The target was a lipocalin/cytosolic fatty-acid binding domain-containing protein from Campylobacterota, with the sequence: MKFLFLTIFFSSSIFANTLVDIKKFSGLWYEIARIENSFQTSCVASSVEYKLQENNTYDVYNRCFENELNGKLIEYNGFAKLENNQLFMRYFFIFRASYKIEYLNDYKTAVVSNDDYSNLWIMSRTPNIDKNELKKILDDLKNKMDISKLIFTKLDPKGRYK

The starting design was a helical minibinder of 91 residues: MKLEIDLDFDLSDEQMEKAAKIHKKAIKKLLKKAGMEGLISSLDSSDLSEFKTPQDLGESFKMFAEFLMDRKNVDVEEEFEDFIEEVRELA

The predicted pose of the binder on its target:
Amino acid sequence: MKFLFLTIFFSSSIFANTLVDIKKFSGLWYEIARIENSFQTSCVASSVEYKLQENNTYDVYNRCFENELNGKLIEYNGFAKLENNQLFMRYFFIFRASYKIEYLNDYKTAVVSNDDYSNLWIMSRTPNIDKNELKKILDDLKNKMDISKLIFTKLDPKGRYK
Amino acid sequence: MKLEIDLDFDLSDEQMEKAAKIHKKAIKKLLKKAGMEGLISSLDSSDLSEFKTPQDLGESFKMFAEFLMDRKNVDVEEEFEDFIEEVRELA
């Protein structure tokens, strides 16, 4: 009884991470860096906005500018549910993805990725990130993935995102 | 080119299942055309039963097709026309 009960809690409750607050995580995030993906080809000044809804889900607004800061605004919408630090995403009502929030510093900086690191975003509330914090993030990621695949996003220093 | 969705008719639950299959077929063709085949497994595993009307399925197709036209310079006209025609034939 004790070992079975401890095994269950050891696998689920004892090793549970601090849960991300859905309200504090909501709002605008600037993309500092990404691994390239099919949706963001030629994107600069990329951002994502999580608008919290009454049912505790997000309407998701992904934005970027094509090729240059004065380029065409590209926007596409999605849906997200945040449970146990996992973002369950859906785009165009048909494409599903799941990403974990693997790093969160006071809801000001985040790293979001899938399990094999084929998709990853470094995000910030501002169009910049502290250089020492970025170094710490990259030093940790070096142990998990090939960080040479990261695209560092060209951002408007004034934070234009739409 | 603007895509106009005019599927303002009712389908039975069984007909809506067939419409969802037609939708997935059309989207899969667009994914291949756009070089986005990596998303086919996500598409195949999606549950489209939450779409209640043919118009809703059409609006979903339109959203993705317009993204491909704008972002990838994909010509979607044939896939759009085939999708509309096949769904109308269910009625």
């Amino acid at each position: 009884m004790k070992f079975l009960f401890l095994t269950i809690f050891f696998s689920s409750s004892i090793f549970a991470n601090t849960l991300v607050d859905i309200k504090k995580f909501s709002g605008l995030w600037y993309e500092i860096a990404r691994i390239e993906n099919s949706f963001q080809t030629s994107c600069v000044a990329s951002s994502v906005e999580y608008k919290l809804q009454e049912n505790n889900t997000y309407d998701v607004y992904n934005r970027c500018f094509e090729n240059e800061l004065n380029g065409k605004l590209i926007e596409y919408n999605g849906f997200a549910k945040l449970e146990n630090n996992q973002l369950f995403m859906r785009y165009f009502f048909i494409f599903r993805a799941s990403y974990k929030i693997e790093y969160l510093n006071d809801y000001k900086t985040a790293v979001v990725s899938n399990d094999d690191y084929s998709n990853l975003w470094i995000m910030s509330r501002t169009p910049n990130i502290d250089k020492n914090e970025l170094k710490k993030i990259l030093d940790d990621l070096k142990n998990k993935m090939d960080i040479s695949k990261l695209i560092f996003t060209k951002l408007d220093p004034k934070g234009r995102y739409k | 080119m603007k895509l106009e969705i005019d599927l303002d008719f009712d389908l039975s639950d069984e007909q809506m299942e067939k419409a969802a299959k037609i939708h997935k077929k059309a989207i899969k063709k667009l994914l291949k055309k756009a070089g986005m085949e990596g998303l086919i497994s996500s598409l195949d595993s999606s549950d489209l039963s939450e779409f209640k009307t043919p118009q809703d399925l059409g609006e979903s197709f339109k959203m993705f097709a317009e993204f491909l036209m704008d972002r990838k310079n994909v010509d979607v006209e044939e896939e759009f026309e085939d999708f509309i025609e096949e769904v109308r034939e269910l009625a």

The site centred on a hydrophobic run of target residues, F92, F93, I94 and F95, passing from a loop into a strand. Nearby lay a loop bearing S38, F39 and T41, a strand bearing I74 and Y76, and the basic residues K72, R90 and R96. The binder met this surface with its first three helices and their connecting loops. All structures and binding effects described here came from computation, and none was measured. Each trial was compared with the best design up to that point, the incumbent, and every change was made in the binder.

The first trial combined L3F with D70E and scored about level with the starting design. Position 3 had no steady target contact with either side chain. In helix 3, D70 had formed a salt bridge with target K72, whereas the longer glutamate only grazed that lysine. Preserving the charge thus did not preserve the pairing, although no net cost was evident. Neither change was kept.

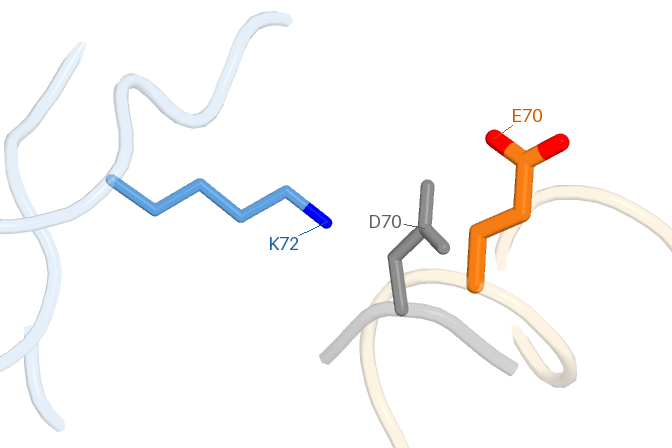
The D70E change beside target K72, with the old side chain in gray, the new one in orange and the target in blue. In every panel, a dashed line is a polar contact in that particular model; only those that persist from model to model count as bonds in the text.

In the second trial, L39G and F67I underperformed in silico. Binder L39, in helix 2, had rested against target F39 and F95, and F67, in helix 3, against target F39, Y76 and F92. The variant could not be placed on the target with confidence, so its contacts were unknown. Removing a leucine side chain and an aromatic ring plausibly left this patch poorly covered, and glycine may also have loosened its helix. The starting design stood.

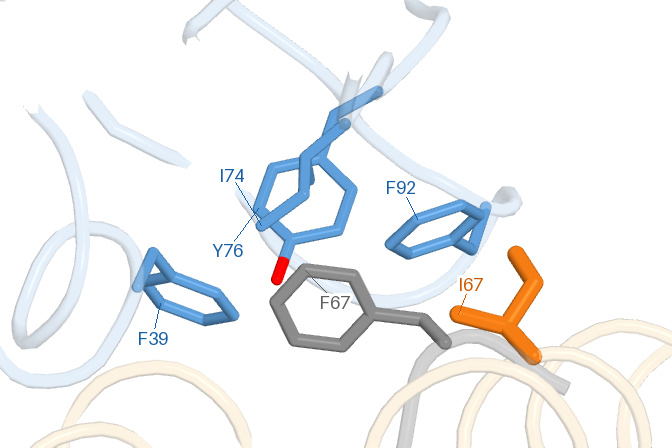
The F67I change with target F39, I74, Y76 and F92.

The third trial, M63V with R71F, came out ahead in the prediction. Valine retained the methionine's packing on target F92 and F93. R71 had hydrogen-bonded to the backbone of target Q40 and T41 and lain against Q40, C43 and I74; phenylalanine instead packed on target K72 and I74. Binder S60 also lost its hydrogen bond to the backbone of target F92. Nonpolar packing may have compensated for the lost polar contacts, but neither change could be credited separately. Both entered the incumbent.

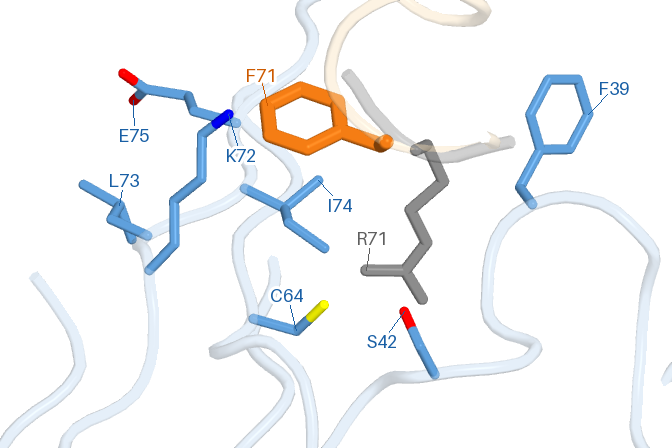
The R71F change among target residues including F39, K72 and I74.

V63D and F67Y, the fourth trial, left predicted binding essentially unaltered. Aspartate made only glancing contact with target F92 and F93, where valine had packed, while tyrosine kept the ring's contacts with target F39, Y76 and F92. Binder S60 regained its hydrogen bond to the target backbone. A carboxylate is generally a poor partner for phenyl rings, so a loss and a gain may have cancelled, or both changes may have mattered little. The incumbent was retained.

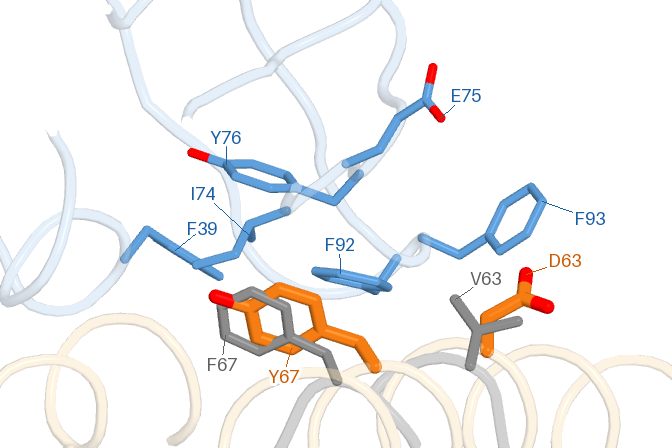
The F67Y and V63D changes with target residues including F39, Y76, F92 and F93.

The fifth trial paired S60V with F67Y and scored far above the incumbent. S60, in helix 3, had packed on target F93 alone, whereas valine reached both F93 and I94. Tyrosine again lay against target F39, Y76 and F92, and binder E50 lost a salt bridge it had been making with target R96. A branched nonpolar side chain facing two hydrophobic residues offered the likeliest explanation. However, a benefit from tyrosine could have been masked by V63D in the preceding trial. Both changes were carried forward.

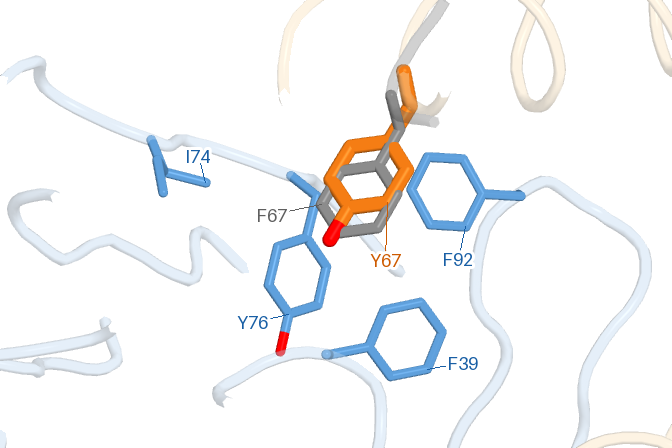
The F67Y change with target F39, I74, Y76 and F92.

In the sixth trial, E50K and V63N were strongly disfavored by the calculation. The loop residue E50 had formed a salt bridge with target R90, and lysine put a positive charge near both R90 and R96. Asparagine only brushed target F92 and F93, giving up valine's packing on F92. Binder F51 also left target F93, although binder I27 gained target F95. Replacing attraction with repulsion probably contributed much of the decline, though the changes were not separated. Both were discarded.

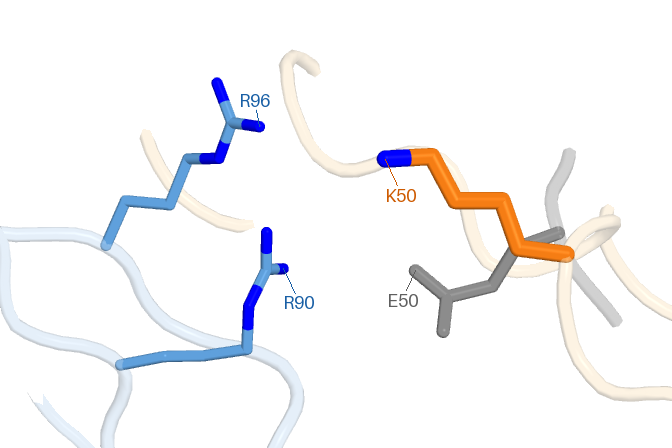
The E50K change with target R90 and R96.

The seventh trial, I27M with F71Q, came out roughly even with the incumbent in the prediction. In helix 1, methionine packed on target F95 where isoleucine had packed on I94. Glutamine kept contact with target I74 but not K72. Binder L48 gained contact with target I94 as H23 and V60 lost it, and binder F51 parted from target F93. The contacts did not explain why these losses had so little net effect, and the pair was not adopted.

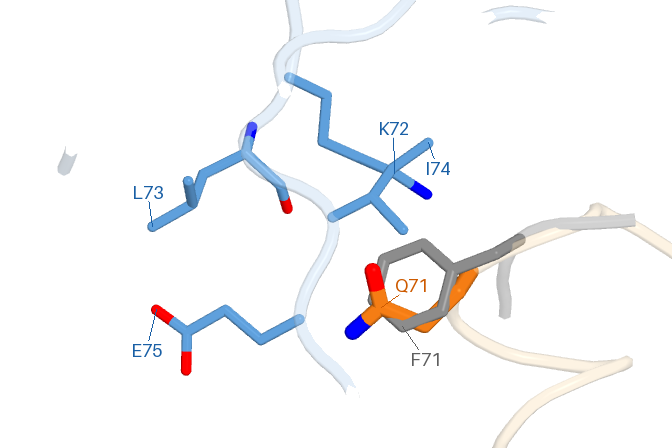
The F71Q change with target K72, L73, I74 and E75.

S12N and K72L, tested in the eighth trial, were predicted to weaken binding and were dropped. Position 12 had no lasting contact with the target before or after. Binder K72, in helix 3, had hydrogen-bonded to target T41 and the backbone of target S38. A leucine side chain cannot donate such bonds, and this one found no steady contact in their place. Loss of that polar attachment was therefore the more probable cause.

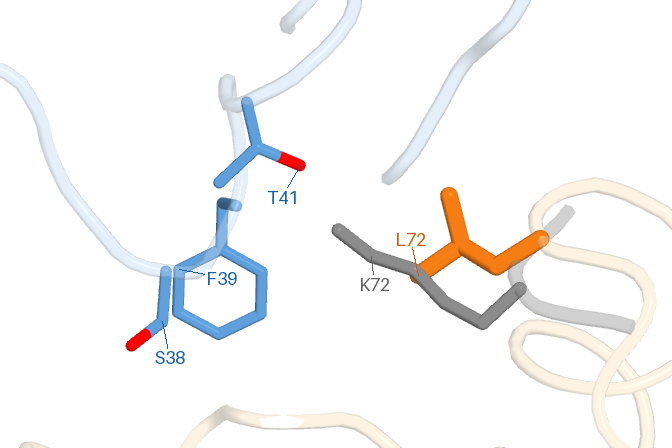
The binder's K72L change with target S38, F39 and T41.

The ninth trial introduced I27K and L43M, and fell far behind in the prediction. I27 had packed on target I94, while L43, in helix 2, had only skimmed target I94 and F95. No reliable arrangement of the complex emerged for the variant. Because methionine at position 27 had been tolerated, a charge beside the hydrophobic patch was a reasonable suspect, although an effect of L43M could not be excluded. The incumbent remained.

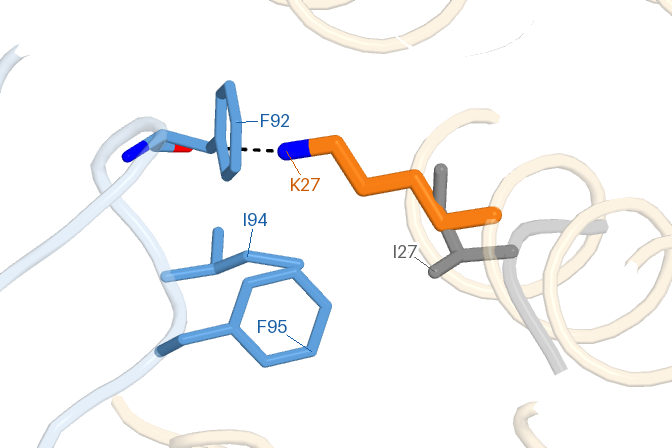
The I27K change with target F92, I94 and F95.

In the tenth trial, D70L with F71I scored below the incumbent. D70 had hydrogen-bonded through its backbone to target K72, but leucine made no steady contact. Isoleucine scarcely reached target K72 and I74, against which phenylalanine had packed. Elsewhere, binder F64 gained contact with target I94 and V60 lost it. Placing aliphatic residues at both positions appeared to loosen this end of helix 3 from the target in the model, and neither was kept.

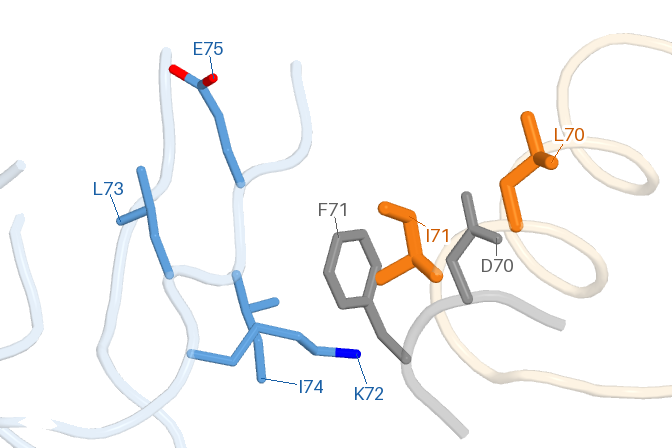
The F71I and D70L changes with target K72, L73, I74 and E75.

The eleventh trial, V63T with F71A, outperformed the incumbent in silico. Threonine, close to valine in shape, preserved the packing on target F92. Alanine still touched target I74, though no longer K72, which now formed a salt bridge with binder D70. Binder S46 also gained contact with target I94. Removing the bulky ring may have let the target lysine pair with the aspartate, but the changes were tested only together. This variant became the incumbent.

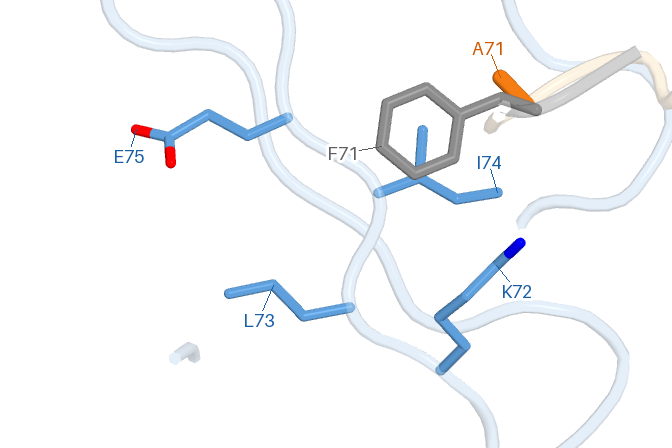
The F71A change with target K72, L73, I74 and E75.

D56E and E77G, the twelfth trial, made no appreciable difference to the calculation. The positions lay in helices 3 and 4, respectively, and neither engaged the target steadily in either form, which was consistent with the outcome. Any cost of placing glycine in a helix went undetected, and the incumbent was unchanged.

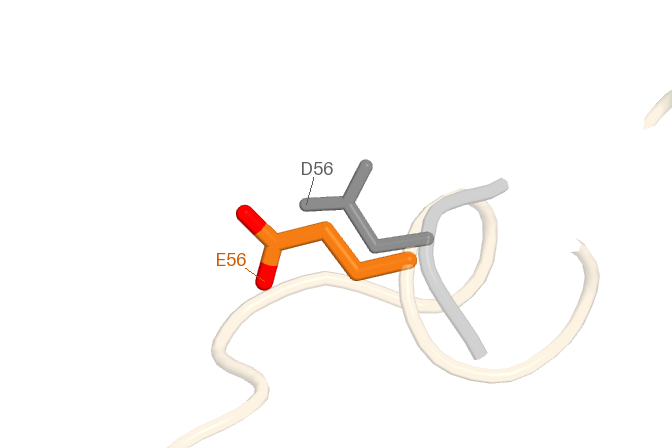
The D56E change, with no target residue near enough to be drawn.

The thirteenth trial combined L31V and L48F, and was disfavored by the calculation. In helix 1, the shorter valine still packed on target F95. The loop residue L48 had lightly touched target F93, whereas phenylalanine settled on I94. Around target I94, binder H23 lost contact, F51 gained it, and S46 exchanged packing for a hydrogen bond to the backbone; binder L43 also gained target F95. The new ring may have disturbed an already well-occupied surface, but the contacts gave no clear cause. The pair was set aside.

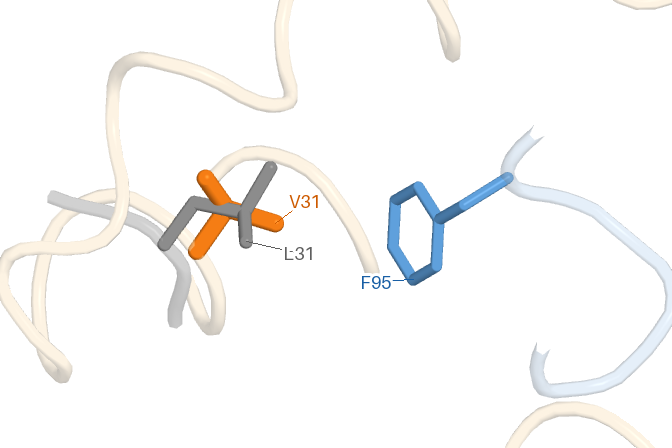
The L31V change with target F95.

In the fourteenth trial, the adjacent loop changes E50Y and F51I underperformed in silico. Tyrosine replaced the salt bridge to target R90 with a hydrogen bond to the backbone of target F93, and isoleucine lost the phenylalanine's packing on F93. Binder S46 and V60 also left target I94, while L48 gained it. The new contacts apparently did not repay the loss of a charge pair and aromatic packing, and neither change was retained.

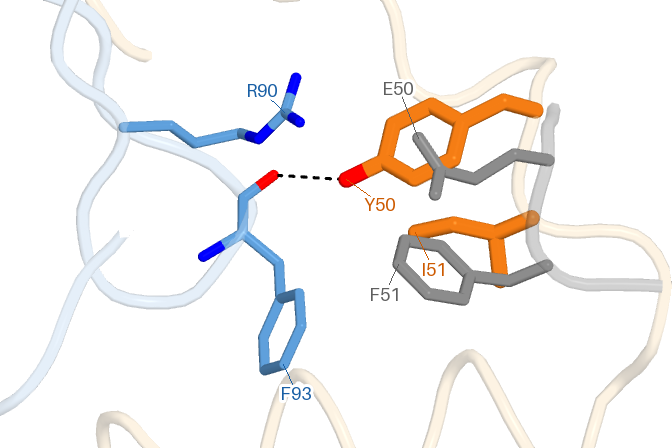
The E50Y and F51I changes with target R90 and F93.

I40L with L48F, the fifteenth trial, came out behind in the prediction and was not adopted. Position 40, in helix 2, had no steady target contact as either isomer. F48 again packed on target I94, and binder S46 again traded its packing there for a bond to the backbone. Binder I27 and L43 gained contact with target F95. A second decline with a similar rearrangement cast suspicion on L48F, although it was never tested alone.

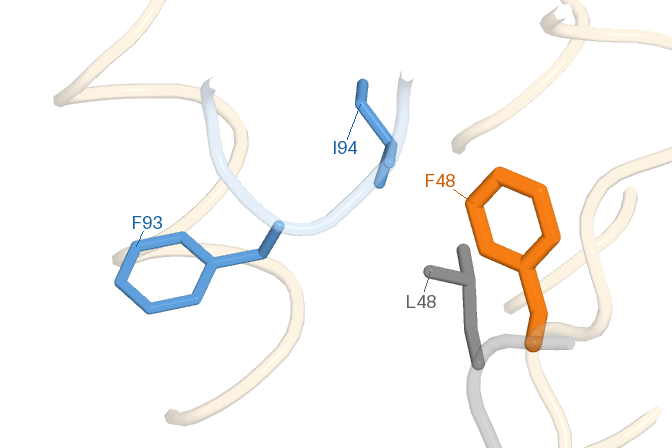
The L48F change with target F93 and I94.

The sixteenth trial, S41E with E59K, scored on a par with the incumbent. Neither position, in helices 2 and 3 respectively, held a steady target contact before or after. Altered charge seemed to be tolerated at these sites away from the interface, and the changes were not carried forward.

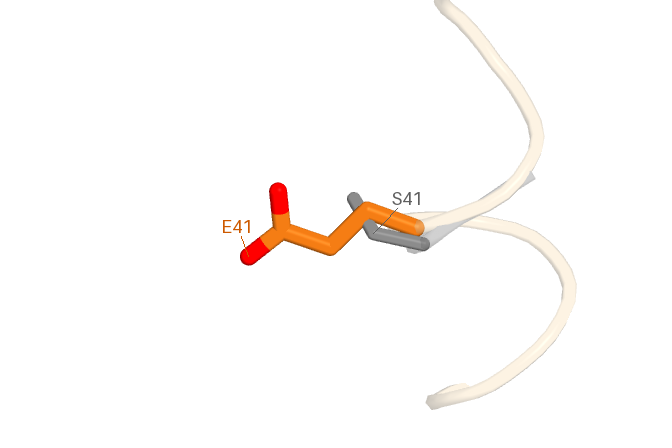
The S41E change, with no target residue near enough to be drawn.

The best design overall was that of the eleventh trial, which differed from the start by S60V, M63T, F67Y and R71A. It scored far above the starting design, and its interface was predicted with confidence.

Its sequence was: MKLEIDLDFDLSDEQMEKAAKIHKKAIKKLLKKAGMEGLISSLDSSDLSEFKTPQDLGEVFKTFAEYLMDAKNVDVEEEFEDFIEEVRELA

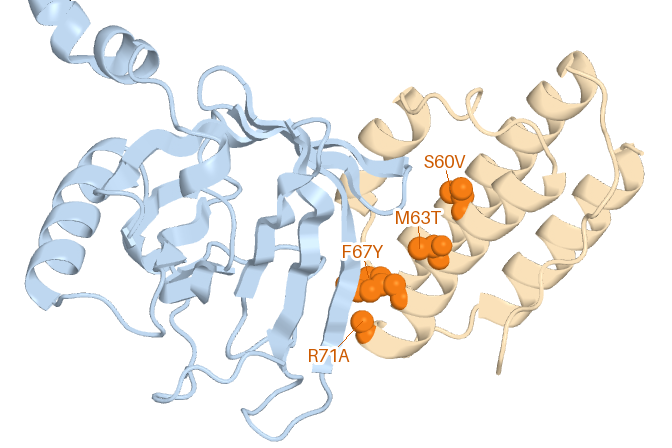
The whole final complex, with the target in pale blue, the binder in pale orange and the side chains that differ from the start as orange spheres.

Taken together, the predictions favored a binder that covered the target's hydrophobic residues with closely fitting, largely nonpolar side chains. Helix 3 supplied much of this cover: a small branched residue at position 60 against target F93 and I94, phenylalanine at 64 against F92 and F95, and an aromatic ring at 67 against F39, Y76 and F92. In the final model, Y67 also hydrogen-bonded to the backbone of target F39. Binder H23, I27, L31, M36, L39, S46 and F51 completed the surface. Compact valine or threonine suited position 63, and alanine sufficed at 71.

Around this core, the predictions favored complementary polar groups: acids at binder positions 50 and 70 facing target R90 and K72, respectively, and a lysine at binder position 72 bonding to target S38 and T41. With the reservation that changes were always tested in pairs, they argued against positive charge at positions 27 and 50, glycine at 39, leucine at 70 or 72, loss of the rings at 51 and 67, and a bulky aromatic residue at 48.